The starting design is a 93-residue helical minibinder that lies across the strands and helices of a transglycosylase from Paenibacillus alvei.

Target sequence: MNCTCNQCKHEFDIDVQSRVLFDDVEEMYFTCPKCSEHYRVTVSNTDIRKKIKQIQKATADGNVNRMKKLKKQVNKMVEDLKEEVKNHG

Starting design: NDEDDEEEEEDREILLELFSEFLSALSKGEISAVELVENIEPILDFYRRTGLSYSEFIKELREVDGYDARVKEAAEELFQLVFENNGLNFFFF

Structure prediction before any mutation:
Amino acid sequence: MNCTCNQCKHEFDIDVQSRVLFDDVEEMYFTCPKCSEHYRVTVSNTDIRKKIKQIQKATADGNVNRMKKLKKQVNKMVEDLKEEVKNHG
Amino acid sequence: NDEDDEEEEEDREILLELFSEFLSALSKGEISAVELVENIEPILDFYRRTGLSYSEFIKELREVDGYDARVKEAAEELFQLVFENNGLNFFFF
């Protein structure tokens, strides 16, 4: 998977990595190999991963209303987590 | 409440086109790093909405204009990316 760095215009194949930021919060990211510019793909925590599994179960059970409710909760949880991560440091 | 299904069906078609367009650009190396990261979360959110297995999702993509082996390979790379993120992999199976 290839992209162009916005900072230095270097073309590179992305190498996605994960790291624990704090507690149970993980970041999925990649960096430009030339200039080290950091690109965050997403963040997650244990509660988000648990909700995603609940979405899968609700989908398999045909419980459309629960599936939709859980998806909205996950989207909000991810947005709140992104803000928490931004303020943490 | 099933009354929103028709709106989700229309949103699904629009999102499938956007996803195919993104995959096509990705397969050609025409994506900046910012464009890549800005599209991943909407695509994951879209995929979560569908509830499709990977094989079902690829079947839907085959119906979109411009599908080819490069788009399929880009989807497989994105799938591998999501699989390595432990919280998201079940949406592709």

All structures and binding outcomes here are computed predictions, not measurements.

Binder helix 2 makes much of the contact. At its start, I31 and A33 form backbone hydrogen bonds with target T4, while L36 and V37 pack around target F30. Farther along, D45 and R48 hydrogen-bond to N75 on a target helix. Binder helix 4 and the tail reach target V16, M28, I52 and Q56.

Round 1 tries I40F+E41N+R49Y+G87Q. Binder I40 packs on target V41, E41 touches target T42 and K82, and R49 and G87 only graze the target. The variant is predicted to be about as good a binder as the starting design. The pose shifts: F40 still meets target V41, N41 loses the T42 hydrogen bond, and packing on target V16 and M28 passes to other binder residues. Gains and losses may cancel.

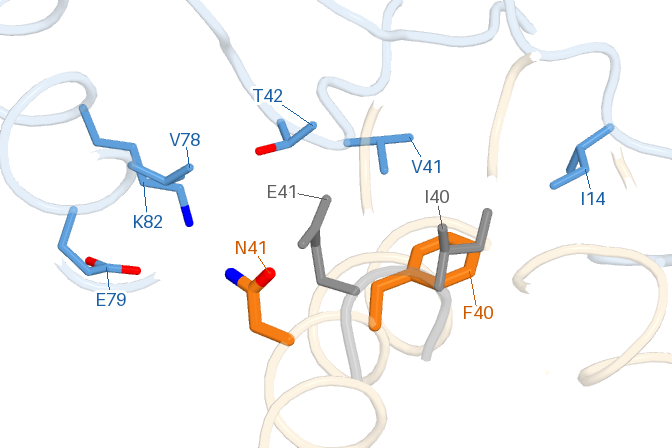
E41N and I40F near target V41, T42 and K82, with old side chains gray, new ones orange and target residues blue. Here and below, any dashes link polar atoms that lie close in one sampled model; the text follows the consensus of the predictions, so the two can differ.

Round 2 tries L26V+E41N. L26 rests on target M1, and E41 hydrogen-bonds to target T42. The pair produces essentially unaltered predicted binding. V26 still reaches M1, and N41 bonds to the backbone of target V41 instead, apparently an even trade.

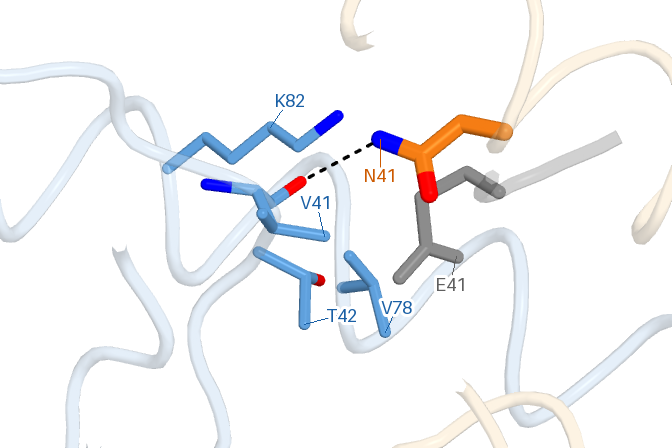
E41N beside target V41, T42 and K82.

Round 3 tries L36P+E84M. L36 packs on target M1, I14 and F30, while E84 has no steady contact. Edited this way, the binder is expected to bind far less strongly, and no reliable pose emerges. Proline is the likelier cause, since it removes leucine's hydrophobic reach and can distort a helix.

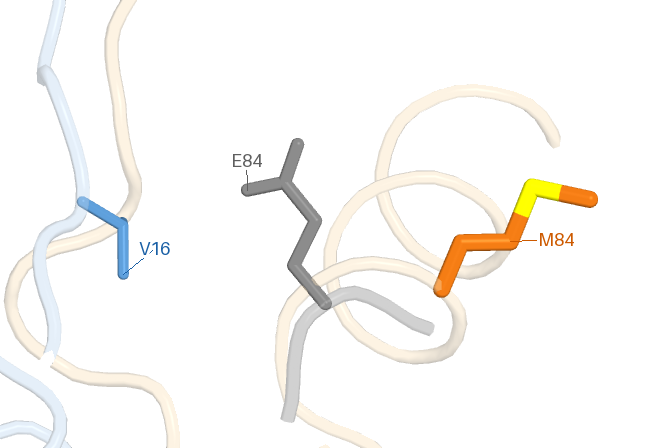
E84M near target V16, laid onto the earlier pose.

Round 4 tries R49K+G51S. R49 brushes target K71 and N75, and loop residue G51 has no steady contact. Bearing these substitutions, the binder is predicted to bind more strongly, and it becomes the best design so far. In a shifted pose, S51 packs on target K68, T50 makes a backbone hydrogen bond to target K71, and D45 pairs with target K82. Better seating against this target helix seems to outweigh lost contacts with target V41 and T42.

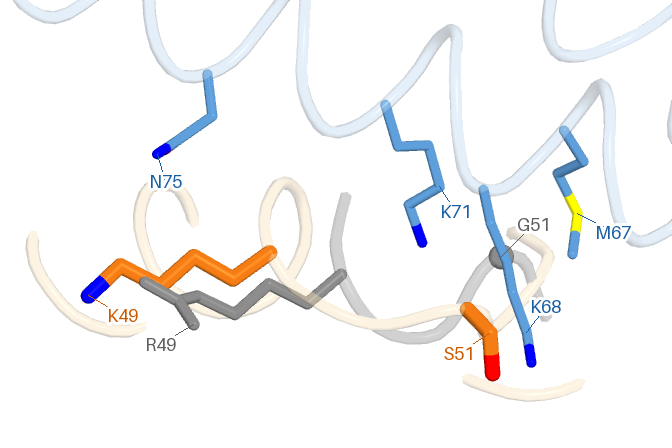
G51S and R49K near target K68, K71 and N75, with the old binder laid onto the new pose.

Round 5 tries L36H+L81I. L36 now touches target M1, C3, I14 and F30, and L81 grazes target M28. The variant is modelled as a far worse binder than the best design so far, with no dependable pose. Polar histidine probably suits the hydrophobic patch poorly, though L81I may contribute.

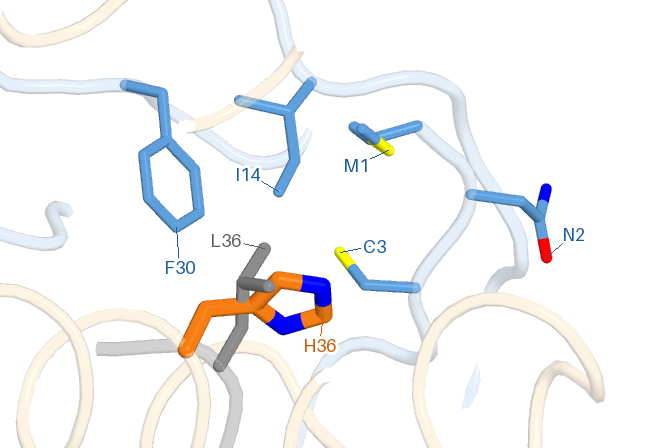
L36H among target M1, C3, I14 and F30.

Round 6 tries I31N+R48N. I31 packs on target C3 and bonds to the target T4 backbone, while R48 lies on target N75 and V78. The result is weaker predicted binding. The pose shifts, and the asparagines keep the T4 bond and N75 contact but lose C3 and V78. Both sites plausibly need more nonpolar surface than asparagine offers.

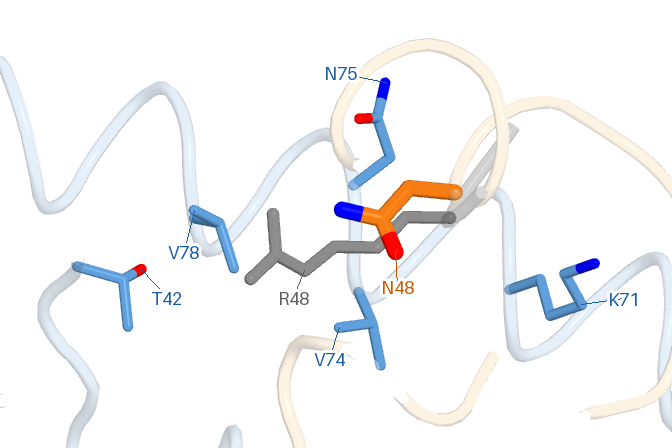
R48N facing target V74, N75 and V78.

Round 7 tries L36R+V37T. L36 covers the hydrophobic patch, and V37 packs on target F30 and R40. With these changes the binder is expected to bind far less strongly, and the model cannot place it with confidence. Burying a charge and a hydroxyl beside F30 would be costly.

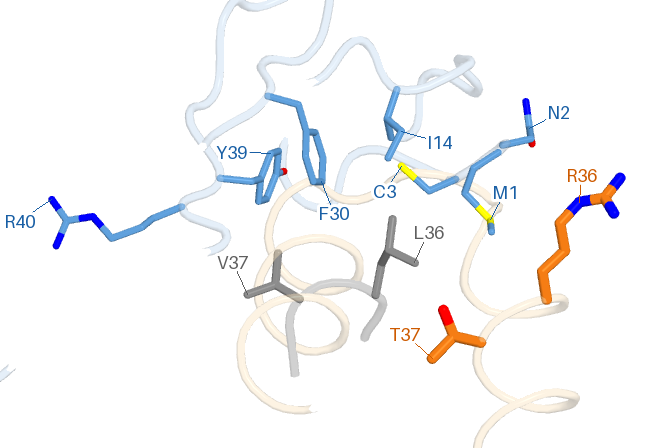
L36R and V37T near target I14, F30 and R40, laid onto the earlier pose.

Round 8 tries V34A+F90L. V34 makes a backbone hydrogen bond to target N6 and packs on N6 and Y39, while F90 skims target Q56. Carrying both, the binder binds with roughly unchanged predicted strength. A34 loses the packing but keeps the bond, and L90 still skims Q56. Position 34 seems to contribute mainly through its backbone.

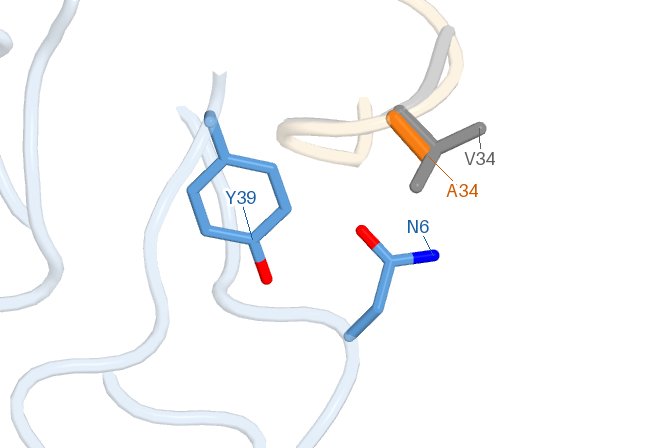
V34A beside target N6 and Y39.

Round 9 tries S32T+E63S. S32 hydrogen-bonds to target N6, and E63, in binder helix 3, has no steady contact. This variant is predicted to be a better binder than the best design so far and replaces it. T32 only lightly touches target C3, T4 and N6, and S63 stays off the interface, so the contacts do not explain the gain.

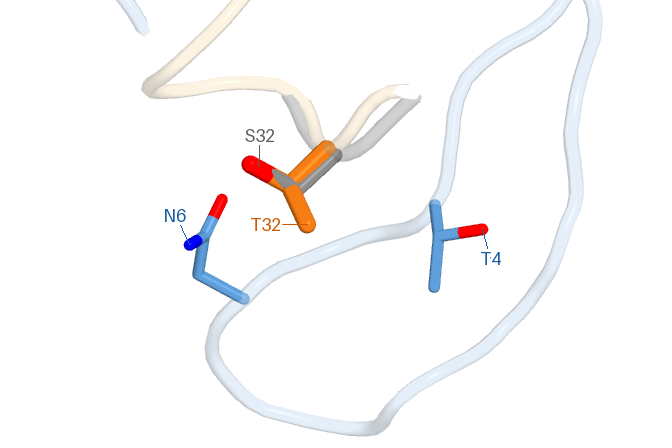
S32T beside target T4 and N6.

Round 10 tries V37E+D45E+R48K+L81I. V37 packs on target F30 and R40, R48 lies along target V74, N75 and V78, and D45 and L81 make glancing contacts. Together they produce much weaker predicted binding and no settled pose. A carboxylate against F30 is a plausible cause, but nothing isolates it.

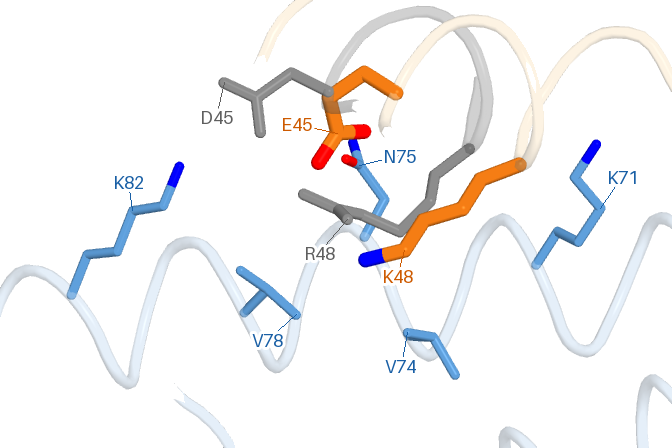
R48K and D45E near target V74, N75 and K82, laid onto the earlier pose.

Round 11 tries V34Q+L36T+R48L+K49M. V34 touches target N6 and Y39, L36 covers the hydrophobic patch, R48 hydrogen-bonds to target N75, and K49 grazes target N75 and E79. So edited, the binder is expected to bind less strongly. Q34 keeps only its backbone bond, T36 hardly reaches target C3 and I14, L48 packs on target K71 and N75, and M49 loses contact. Uncovering the patch may be the main cost.

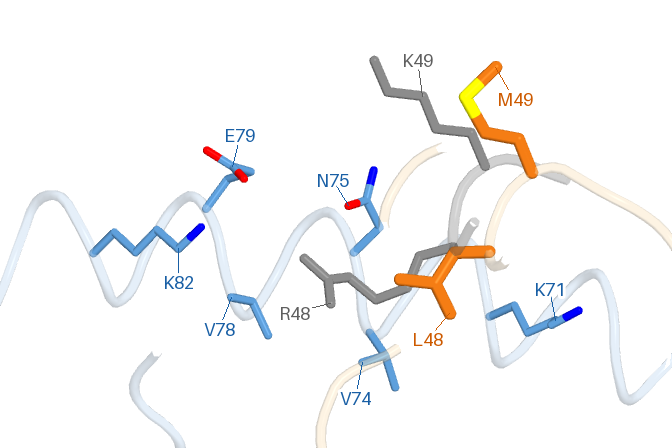
R48L and K49M near target K71, N75 and E79.

Round 12 tries A33E+L36R+R48L+L52F. A33 sits against target F30 and Y39, with L36 on the adjoining patch. R48 contacts target N75, and L52 makes a backbone hydrogen bond to target K71. With this set, the binder is predicted to bind far less strongly and has no reliable pose. Large charged side chains at 33 and 36 probably crowd a snug, nonpolar site.

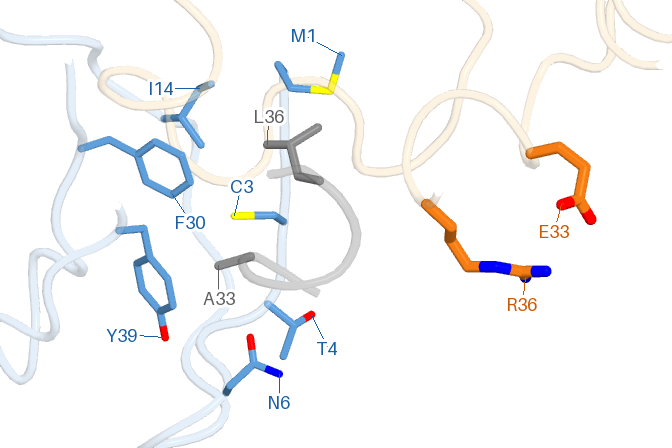
A33E and L36R near target T4, F30 and Y39, laid onto the earlier pose.

Round 13 tries V37Y+T50E. V37 packs on target F30 and R40, and T50 makes a backbone hydrogen bond to target K71. The variant is computed to be a far worse binder than the best design so far, and its placement is uncertain. Tyrosine may be too bulky for valine's space, although T50E could also disturb the loop.

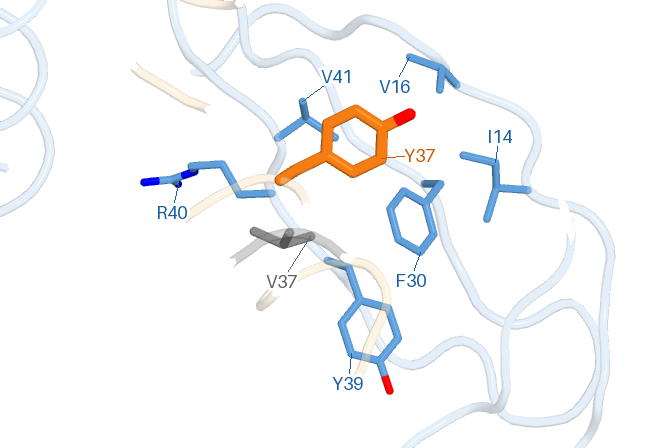
V37Y near target F30, Y39 and R40, laid onto the earlier pose.

Round 14 tries R48L+L52G+S53D+N89L. R48 and L52 hydrogen-bond to target N75 and K71 respectively, S53 grazes target T59 and M67, and N89 grazes target Q56. The outcome is much weaker predicted binding, without a trustworthy pose. Glycine might loosen the loop that holds K71, though the effects cannot be separated.

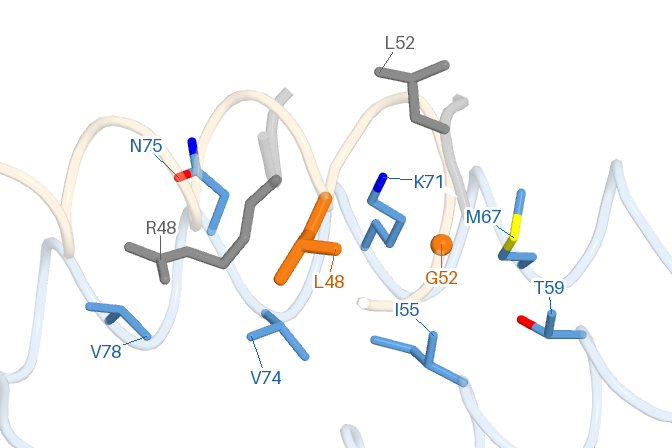
R48L and L52G near target M67, K71 and N75, laid onto the earlier pose.

Round 15 tries L26K+S51G. L26 packs on target M1 and S51 on target K68. After these changes the binder is expected to bind less strongly. Both contacts fade, the pose shifts, and binder V82 and N85 leave target M28. This fits round 4 in suggesting that serine helps at 51, but lysine beside the nonpolar M1 could also be responsible.

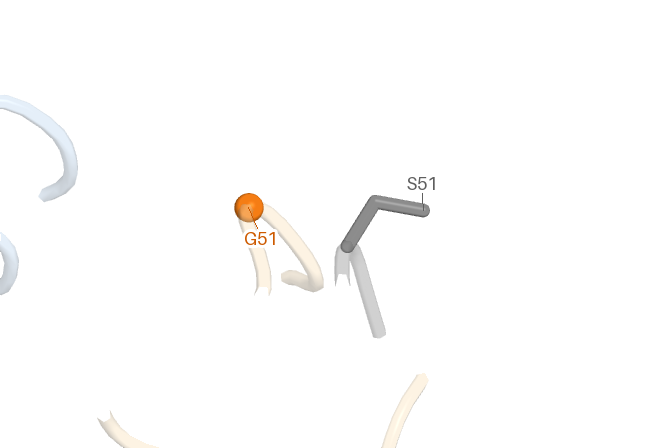
S51G with the old binder laid onto the new pose and no target residue close enough to draw.

Round 16 tries F19L+D45E+R48L+N86L. F19 has no steady contact, D45 grazes target N75, and N86 packs on target M28. R48 lies along target V74, N75 and V78, close to the like charge of target K82. Bearing these substitutions, the binder is predicted to bind more strongly and becomes the best design so far. L48 packs on target K71, V74 and N75, L86 spans target M28 and T42, and L19 stays off the interface. Added hydrophobic packing and relief of the repulsion from K82 may outweigh placing E45 near target E79. The earlier losses with R48L therefore probably came from its companions.

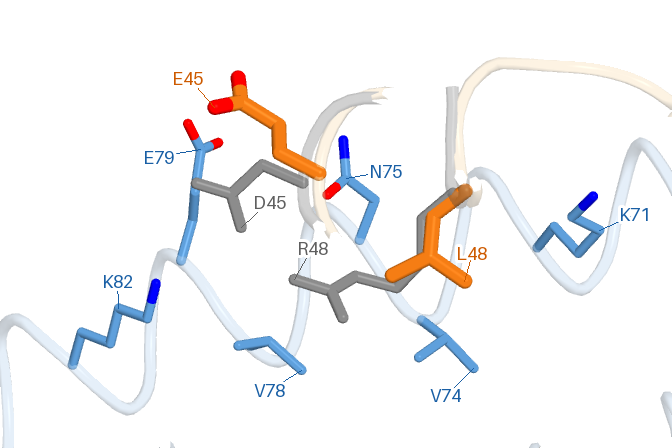
R48L and D45E near target K71, V74, N75 and E79.

Round 17 tries F22Y+L36T+Y47L+L48R. F22 brushes target M1, L36 packs on target M1, C3 and I14, and Y47 and L48 both pack on target K71. The variant is modelled as a far worse binder than the best design so far. Y22 loses contact and T36 again scarcely reaches the patch. R48 regains its hydrogen bond to target N75, but neither it nor L47 packs on K71. Thinner packing at both ends of helix 2 is the likely reason.

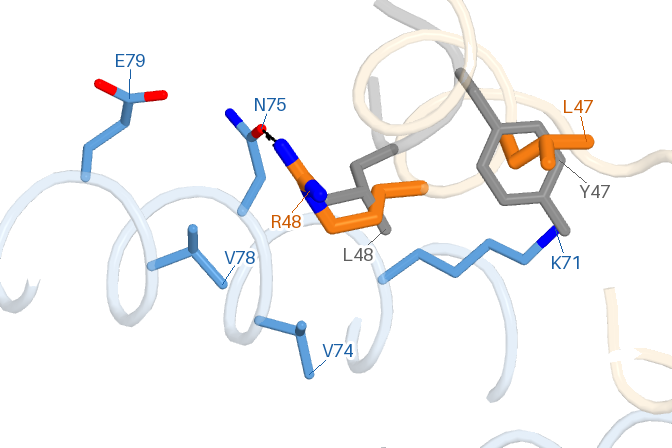
L48R and Y47L near target K71, V74 and N75.

Round 18 tries E41N+E45S. E41 forms a salt bridge with target K82, and E45 sits near the like charge of target E79. The pair produces tighter predicted binding and is kept. N41 hydrogen-bonds to target K82 and the target V41 backbone, S45 hydrogen-bonds to target N75, and L48 gains a backbone bond with target K72. Since E41N brought no gain in rounds 1 and 2, removing the repulsion at 45 may matter more, though those rounds used a different background.

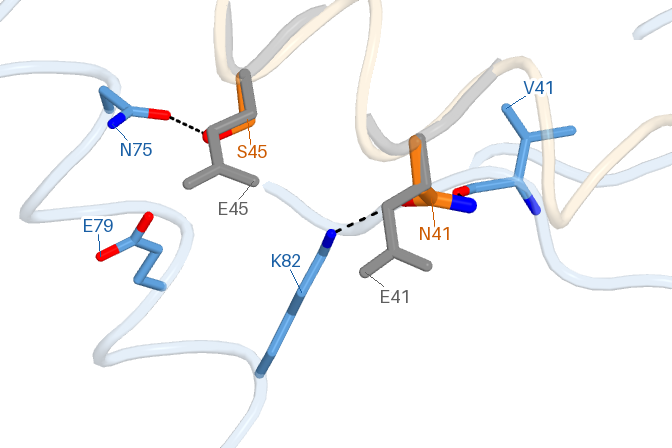
E41N and E45S near target V41, N75, E79 and K82.

The round 18 design is the best overall, with a confidently modelled interface and far stronger predicted binding than the start. It carries F19L+S32T+E41N+D45S+R48L+R49K+G51S+E63S+N86L.

Final design: NDEDDEEEEEDREILLELLSEFLSALSKGEITAVELVENINPILSFYLKTSLSYSEFIKELRSVDGYDARVKEAAEELFQLVFENLGLNFFFF

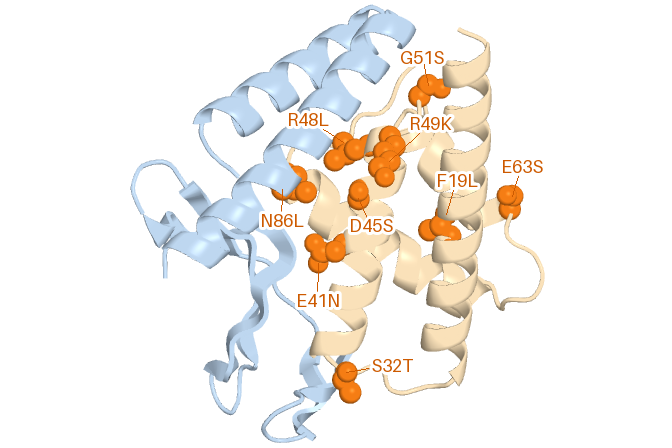
The final complex, with the target pale blue, the binder pale orange and side chains that differ from the start as orange spheres.

The predictions favor a binder anchored at both ends of helix 2. At the start, binder positions 31, 33 and 34 supply backbone hydrogen bonds to target T4 and N6. Small A33, compact V37 and hydrophobic L36 cover the surface formed by target M1, C3, I14, F30 and Y39. Every variant that replaced one of these three fared worse, although always alongside other substitutions.

Toward the other end, the predictions favor neutral hydrogen-bonding side chains at binder 41 and 45, facing target K82 and N75. They also favor Y47 and L48 against target K71, and a following loop that bonds to K71 and sets S51 on target K68. Leucine at binder 86 suits target M28. The changes to avoid appear to be charge, polarity or extra bulk near target F30, proline at 36, glycine at 51 or 52, and like charges beside target E79 or K82.